Q: The target is a SirA-like two-component response regulator from Candidatus Kinetoplastibacterium, possibly just one domain of it, and the binder is a nanobody, numbered sequentially along its chain.

Target: MEKEKFDKNSNDDMHYYDDILDVTKLSCPIPILNTKKALSKMDSGKILRITISSNVDSLNDFIIFAKQTGNSIVLKEKYKENGLEYTVIYIRRR

Starting design: QVQLVETGGGLVQPGGSLRLSCTASGFTFGDYNVTWYRQAPGKQRELVAVIITIPRRTNYTDSVRGRFTISRDNTKNMVYLQMNSLKPEDTAVYYCNVQVLDSWGQGTQVTVSS

In silico complex, binder last:
């Protein structure tokens, strides 16, 4: 299943999203602020794909943010690139 | 100061092709995510195609999948959108964007009409 999520020759295994955000190079609280800004530009039900560093505290911040704001985390994925781990979350705009 | 400039738009008939280009000054595309968006009159800007770096993939909105191809040439510091089999619903202003930029350029108009 995870192997098929990384198939480079087809988008059938990629999850749908309406916009992307990469906050891997940002420090607290900027990742959450940029996420809030990006979501505010999206219609209800649209999905934002966010790449974060695979830091437990960072993921917990996003879990708390989603609960507090009524947005839904609908999928989480992990990737390893150049020896570093990343978490990708998919948030559905309330 | 970073600027992105979109070029290559125009008027084409249905079934035609266009190649859009995105050039940068003061910025190297390198390893950044790159997105093409489009906005038709009276509609919200929507994602069309993206180069993602984690994992390394391209992706497309369903309405253009199989017809559009996003690519990047790092030796020329350019990003492209090849648009084939164009349809009237592809009519829009097209924008390239890299997340680190907080402003939008003027875009390039694509009009598909017989």
């Amino acid at each position: 299943m995870e192997k098929e999520k990384f198939d480079k020759n087809s988008n059938d295994d990629m999850h749908y999203y309406d916009d992307i955000l990469d906050v891997t190079k940002l420090s607290c609280p900027i990742p959450i602020l940029n996420t809030k800004k990006a979501l505010s530009k999206m219609d209800s039900g649209k999905i934002l794909r966010i790449t974060i560093s695979s830091n437990v505290d960072s993921l917990n911040d996003f879990i708390i943010f989603a609960k507090q704001t009524g947005n839904s985390i609908v999928l989480k994925e992990k990737y390893k690139e150049n020896g570093l781990e990343y978490t990708v979350i998919y948030i559905r705009r309330r | 100061q970073v600027q992105l400039v979109e070029t290559g738009g125009g008027l084409v008939q249905p079934g035609g092709s266009l190649r859009l280009s995105c050039t940068a000054s003061g910025f190297t595309f390198g390893d950044y995510n790159v997105t093409w968006y489009r906005q038709a009159p009276g509609k919200q800007r929507e994602l069309v195609a993206v180069i993602i770096t984690i994992p390394r993939r391209t992706n497309y909105t369903d309405s253009v999948r199989g017809r559009f191809t996003i690519s990047r040439d790092n030796t020329k510091n350019m990003v492209y959108l090849q648009m084939n089999s164009l349809k009237p619903e592809d009519t829009a202003v097209y924008y390239c964007n890299v997340q680190v930029l907080d402003s939008w350029g003027q875009g390039t108009q694509v009009t598909v009409s017989s």

How does it sit?

A: Its CDR2 lies against target Tyr17, Ile20, Arg49 and Tyr79, and its framework meets target Asp18 and Asp19. CDR1 touches target Ile20, while CDR3 reaches target Leu21 and Lys37. All structures and outcomes here come from computation, not experiment.

Q: What do Arg57→Trp and Asn59→Val, both in CDR2, do?

A: They are predicted to weaken binding greatly. Arg57 hydrogen-bonds to the backbone of target Phe6, and Asn59 to target Tyr17. With hydrophobic replacements no reliable pose emerges, so the start remains the running best.

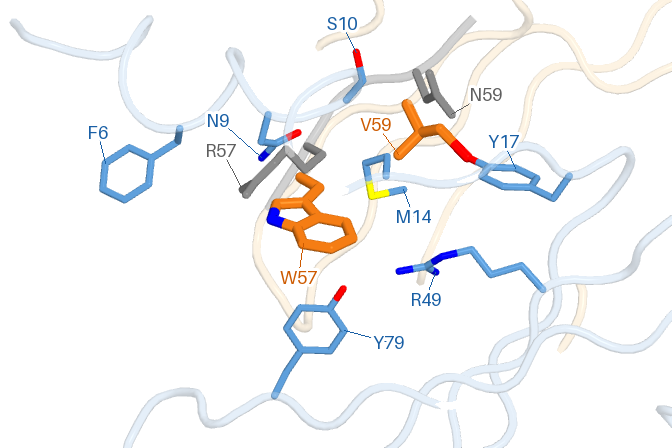
Arg57→Trp and Asn59→Val near target Phe6 and Tyr17, with old side chains gray, new ones orange and target residues blue. Only one of the repeated predictions is pictured each time, with dashes for its possible hydrogen bonds; the text goes by what most predictions agree on, which may be fewer bonds.

Q: And Asp102→Leu, in CDR3?

A: Predicted binding is essentially unchanged. The salt bridge to target Lys37 goes, leucine finds no lasting partner, and the pose shifts. That bridge seems dispensable here, but the mutation is not kept.

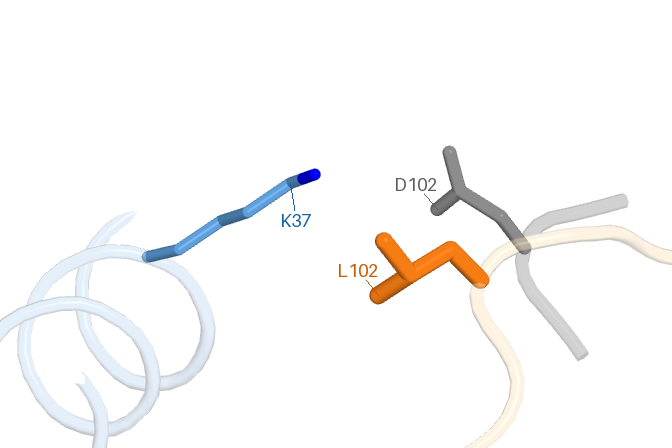
Asp102→Leu beside target Lys37.

Q: What about Gln99→Pro, also in CDR3?

A: Predicted binding is improved, making this the running best. Glutamine touches target Leu21, whereas proline covers both Ile20 and Leu21. Binder Val100 now reaches target Leu26, and binder Asp102 adds a bridge to target Lys41. The rigid, nonpolar ring may suit this hydrophobic patch and steady the loop.

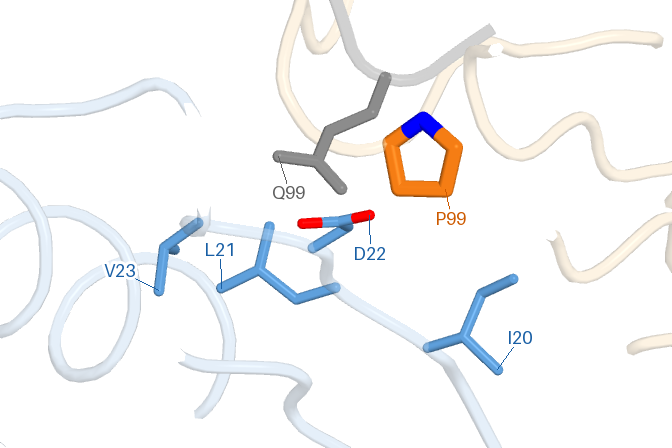
Gln99→Pro with target Ile20 and Leu21.

Q: Next, Asn33→Glu in CDR1 with Asp102→Asn?

A: The pair underperforms in silico and is dropped. Glutamate keeps the contact with target Ile20 and bridges to Arg49, but sits near the target's acidic Asp22. Neutral Asn102 gives up the bridges to target Lys37 and Lys41. Either change could be responsible.

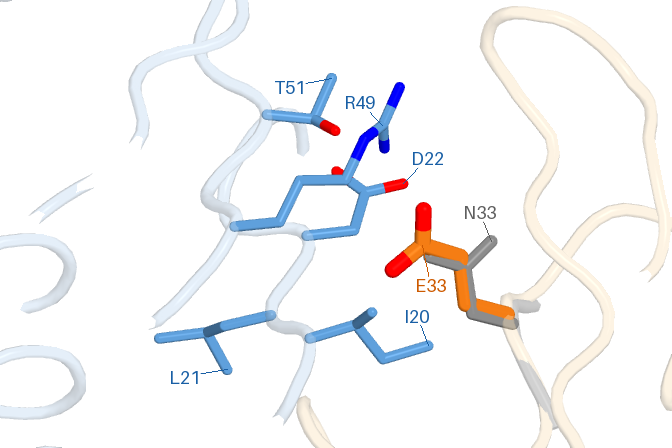
Asn33→Glu among target Ile20, Asp22 and Arg49.

Q: How do Ile54→Trp and Asn59→Ala fare in CDR2?

A: They are predicted to be severely damaging. Ile54 rests against target Thr51 and Tyr86, its backbone bonded to Arg49, while binder Asn59 bonds to target Tyr17. The variant has no dependable pose; added bulk or the missing amide could explain that.

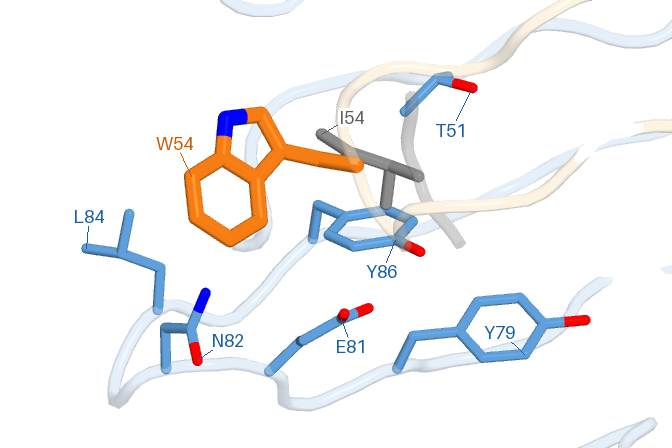
Ile54→Trp near target Thr51, Tyr79 and Tyr86.

Q: What of Asn33→Ser with Val100→Ala, in CDR3?

A: This is expected to be a weaker binder. Serine only grazes target Ile20, and alanine trades target Leu26 for Asp22. Binder Asp102 also loses both salt bridges, so the smaller side chains may leave CDR3 less well seated.

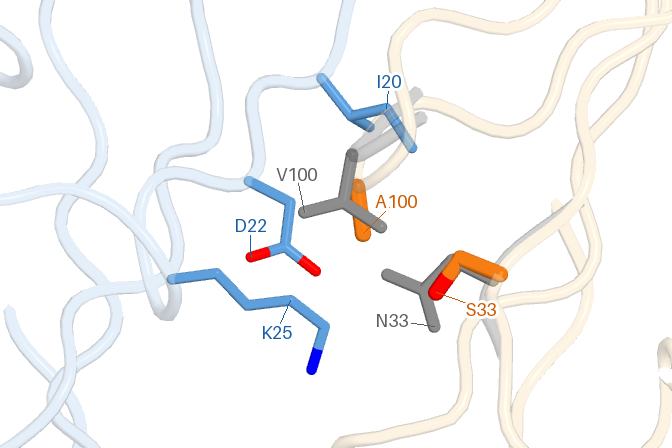
Val100→Ala and Asn33→Ser near target Ile20 and Asp22, with the old binder laid onto the new pose.

Q: And Thr53→Arg with Arg57→Gln, in CDR2?

A: This design outperforms the running best in silico and replaces it. Threonine hardly reaches target Asp22, but the long, positive arginine forms a salt bridge with it and a hydrogen bond to Thr24, despite the target's Lys25 nearby. Gln57 exchanges a faint contact with target Phe6 for Asn9 and Met14. This trial cannot divide the credit.

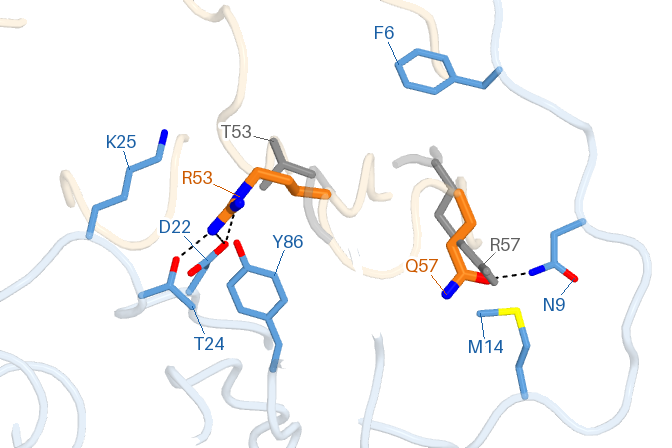
Arg57→Gln and Thr53→Arg with target Asn9, Met14, Asp22 and Thr24.

Q: What about Asn33→Asp and Thr35→Ala, in CDR1?

A: They are predicted to be advantageous, and both join the running best. Asp33 stays on target Ile20, Ala35 mostly withdraws from it, and binder Ile52 now meets it. Since aspartate also brings a like charge near target Asp22, the contacts do not clearly explain the gain.

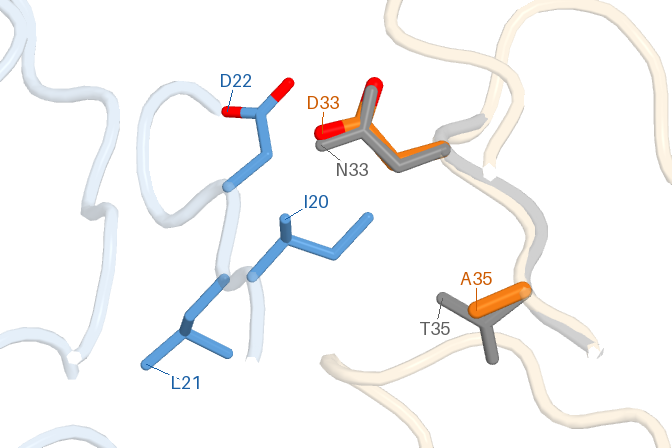
Asn33→Asp and Thr35→Ala beside target Ile20 and Asp22.

Q: Next, Ile52→Asn with Arg53→Leu, in CDR2?

A: Predicted binding is sharply reduced. Asparagine stays by target Arg49 and bonds to Tyr17, but abandons Ile20. Leucine cannot make arginine's bonds to target Asp22 and Thr24. A hydrophobic contact and a polar anchor thus vanish together.

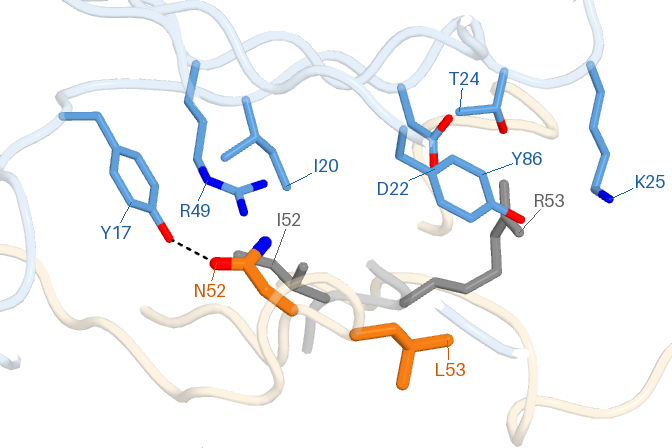
Ile52→Asn and Arg53→Leu near target Tyr17, Ile20 and Asp22.

Q: What does Arg53→Ser do alone?

A: It is predicted to weaken binding. Short, neutral serine loses target Asp22 and Thr24 and merely brushes Glu81. This single mutation suggests that arginine's reach and charge matter.

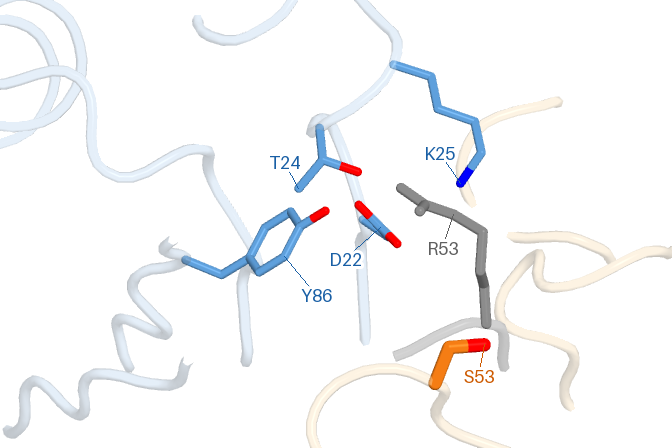
Arg53→Ser with target Asp22, Thr24 and Lys25.

Q: And Ile52→Trp alone?

A: It underperforms badly in silico. Tryptophan keeps target Ile20 and Arg49 and adds Met14 and Tyr17, but the pose moves and binder Leu47 leaves target Asp18. The ring is probably too large to fit without displacing the nanobody.

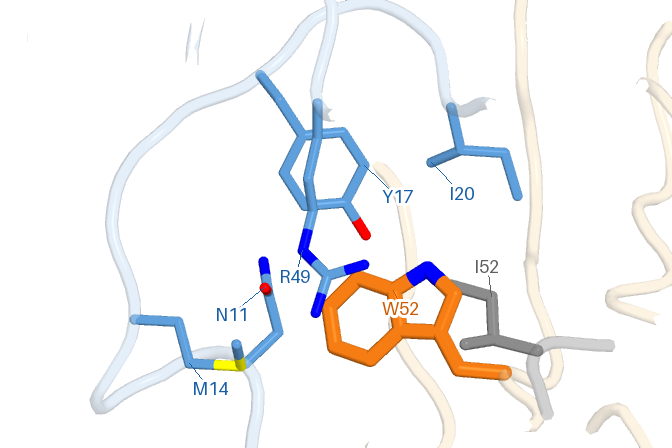
Ile52→Trp among target Met14, Tyr17, Ile20 and Arg49.

Q: How about Arg53→Leu with Pro55→Lys, in CDR2?

A: This is expected to be a far weaker binder, and it has no credible pose. Arginine's partnership with target Asp22 is removed, as is the proline resting on target Tyr79, which may also hold the loop's shape.

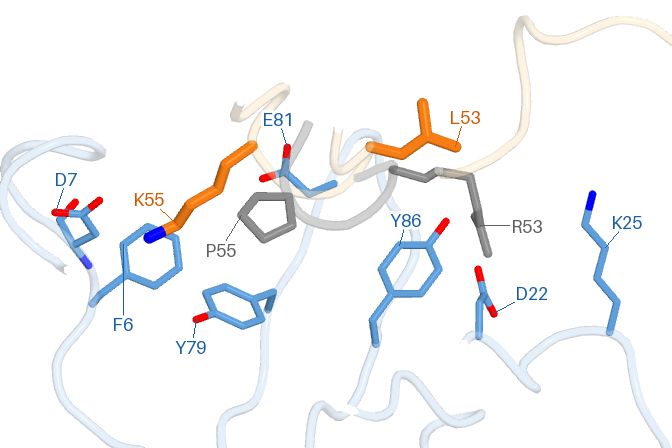
Pro55→Lys and Arg53→Leu near target Asp22 and Tyr79.

Q: What of Arg56→Val in CDR2 with Pro99→Asn?

A: Predicted binding is reduced. Valine loses arginine's salt bridge to target Glu81. Asparagine keeps target Leu21 and hydrogen-bonds to Asp19 and the Ile20 backbone, and the pose shifts. The new polar contacts apparently do not compensate for losing the bridge and the proline.

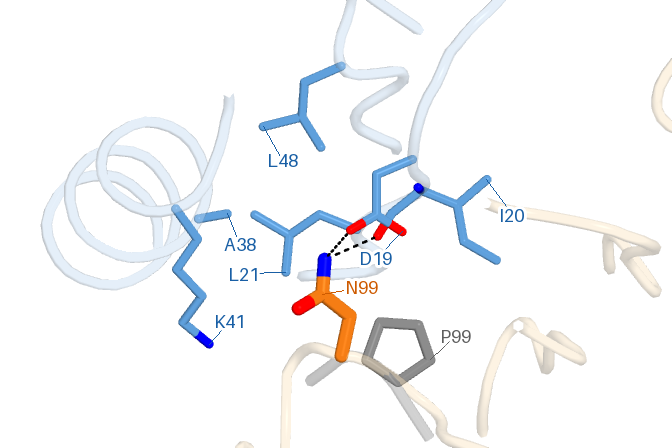
Pro99→Asn with target Asp19, Ile20 and Leu21.

Q: And Pro55→Leu with Asp102→Tyr?

A: They are predicted to be highly damaging. Leucine keeps target Tyr79 and adds Glu81, but neighbouring binder Ile54 loses target Arg49, Thr51 and Tyr79, hinting at a distorted loop. Tyrosine touches target Lys37 and Lys41 without aspartate's complementary charge.

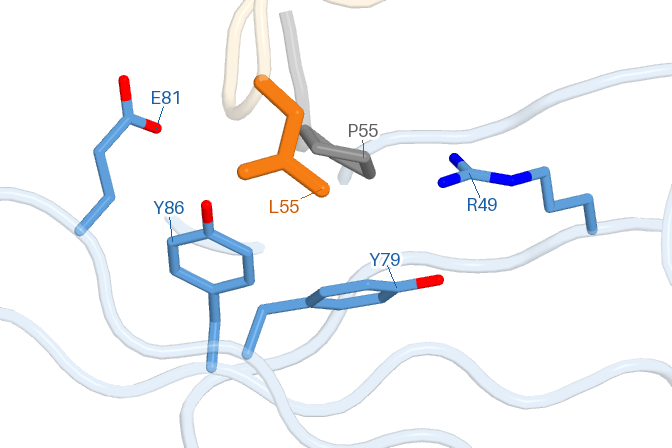
Pro55→Leu near target Tyr79 and Glu81.

Q: Next, Ile52→Asn with Arg53→Ile?

A: The pair underperforms heavily in silico, and its placement is uncertain. It puts a polar group where isoleucine meets target Ile20 and a hydrophobic one where arginine meets target Asp22, plausibly mismatching both sites.

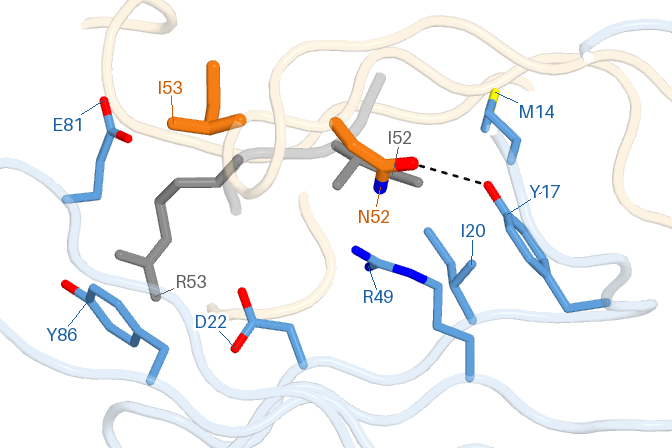
Ile52→Asn and Arg53→Ile near target Ile20, Asp22 and Arg49.

Q: What about Asp33→Pro with Ile52→Leu?

A: Predicted binding is greatly reduced. Position 33 moves from target Ile20 to Asp22 and the pose shifts, although leucine retains target Ile20 and Arg49. Proline may strain CDR1, or leucine's different branching may fit poorly.

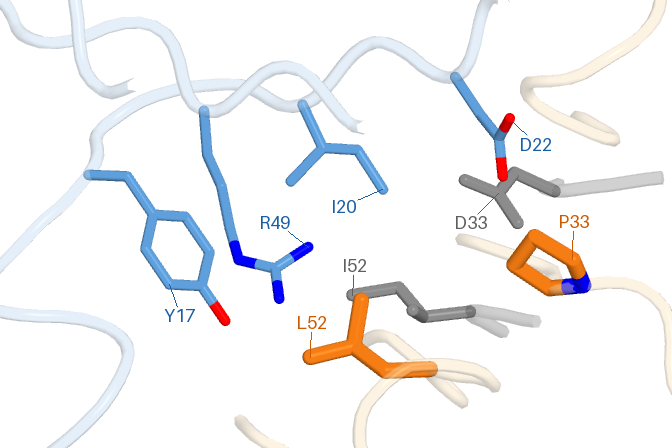
Ile52→Leu and Asp33→Pro with target Ile20, Asp22 and Arg49.

Q: And Asp33→Ser with Arg53→Ile?

A: This is expected to be a much weaker binder. Serine leaves target Ile20 and replaces the charge clash with a hydrogen bond to Asp22. Isoleucine touches that aspartate but offers no salt bridge, and the pose shifts. Relieving the repulsion seems insufficient to offset these losses.

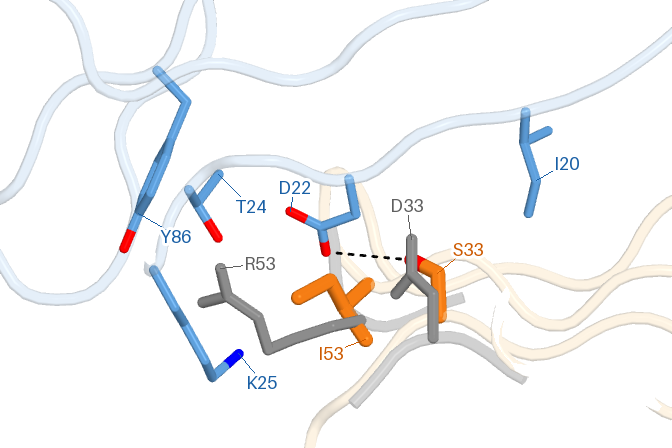
Arg53→Ile and Asp33→Ser near target Ile20, Asp22 and Thr24.

Q: Which design is best overall?

A: The one carrying Asn33→Asp, Thr35→Ala, Thr53→Arg, Arg57→Gln and Gln99→Pro. It has a confidently modelled interface and is expected to be a far stronger binder than the start.

Final design: QVQLVETGGGLVQPGGSLRLSCTASGFTFGDYDVAWYRQAPGKQRELVAVIIRIPRQTNYTDSVRGRFTISRDNTKNMVYLQMNSLKPEDTAVYYCNVPVLDSWGQGTQVTVSS

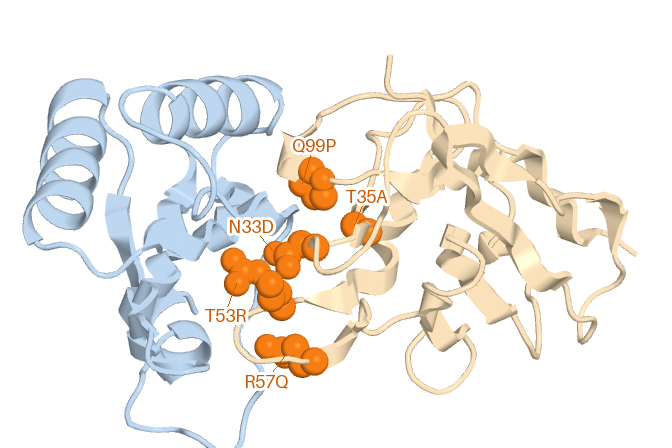
The final complex, with the target pale blue, the binder pale orange and side chains that differ from the start as orange spheres.

Q: What does this target want from a binder?

A: The predictions favor compact nonpolar side chains around target Ile20 and Leu21, supplied by binder Ile52 and Pro99, and a long positive one, binder Arg53, facing target Asp22. Single mutations support all three positions.

Less directly, they favor keeping binder Ile54 and Pro55 against target Tyr79 and its neighbours, Asn59 bonded to target Tyr17, and Arg56 paired with target Glu81. Binder Asp102 complements target Lys37 and Lys41, though it is replaceable in the starting design. Asp33 and Ala35 are supported only as a pair.

The predictions disfavor tryptophan at 52, and every variant that replaces Arg53, Pro55 or Asn59 fares worse, though mostly alongside another mutation. Extra contacts offer no assurance of a predicted gain when the pose shifts to make them.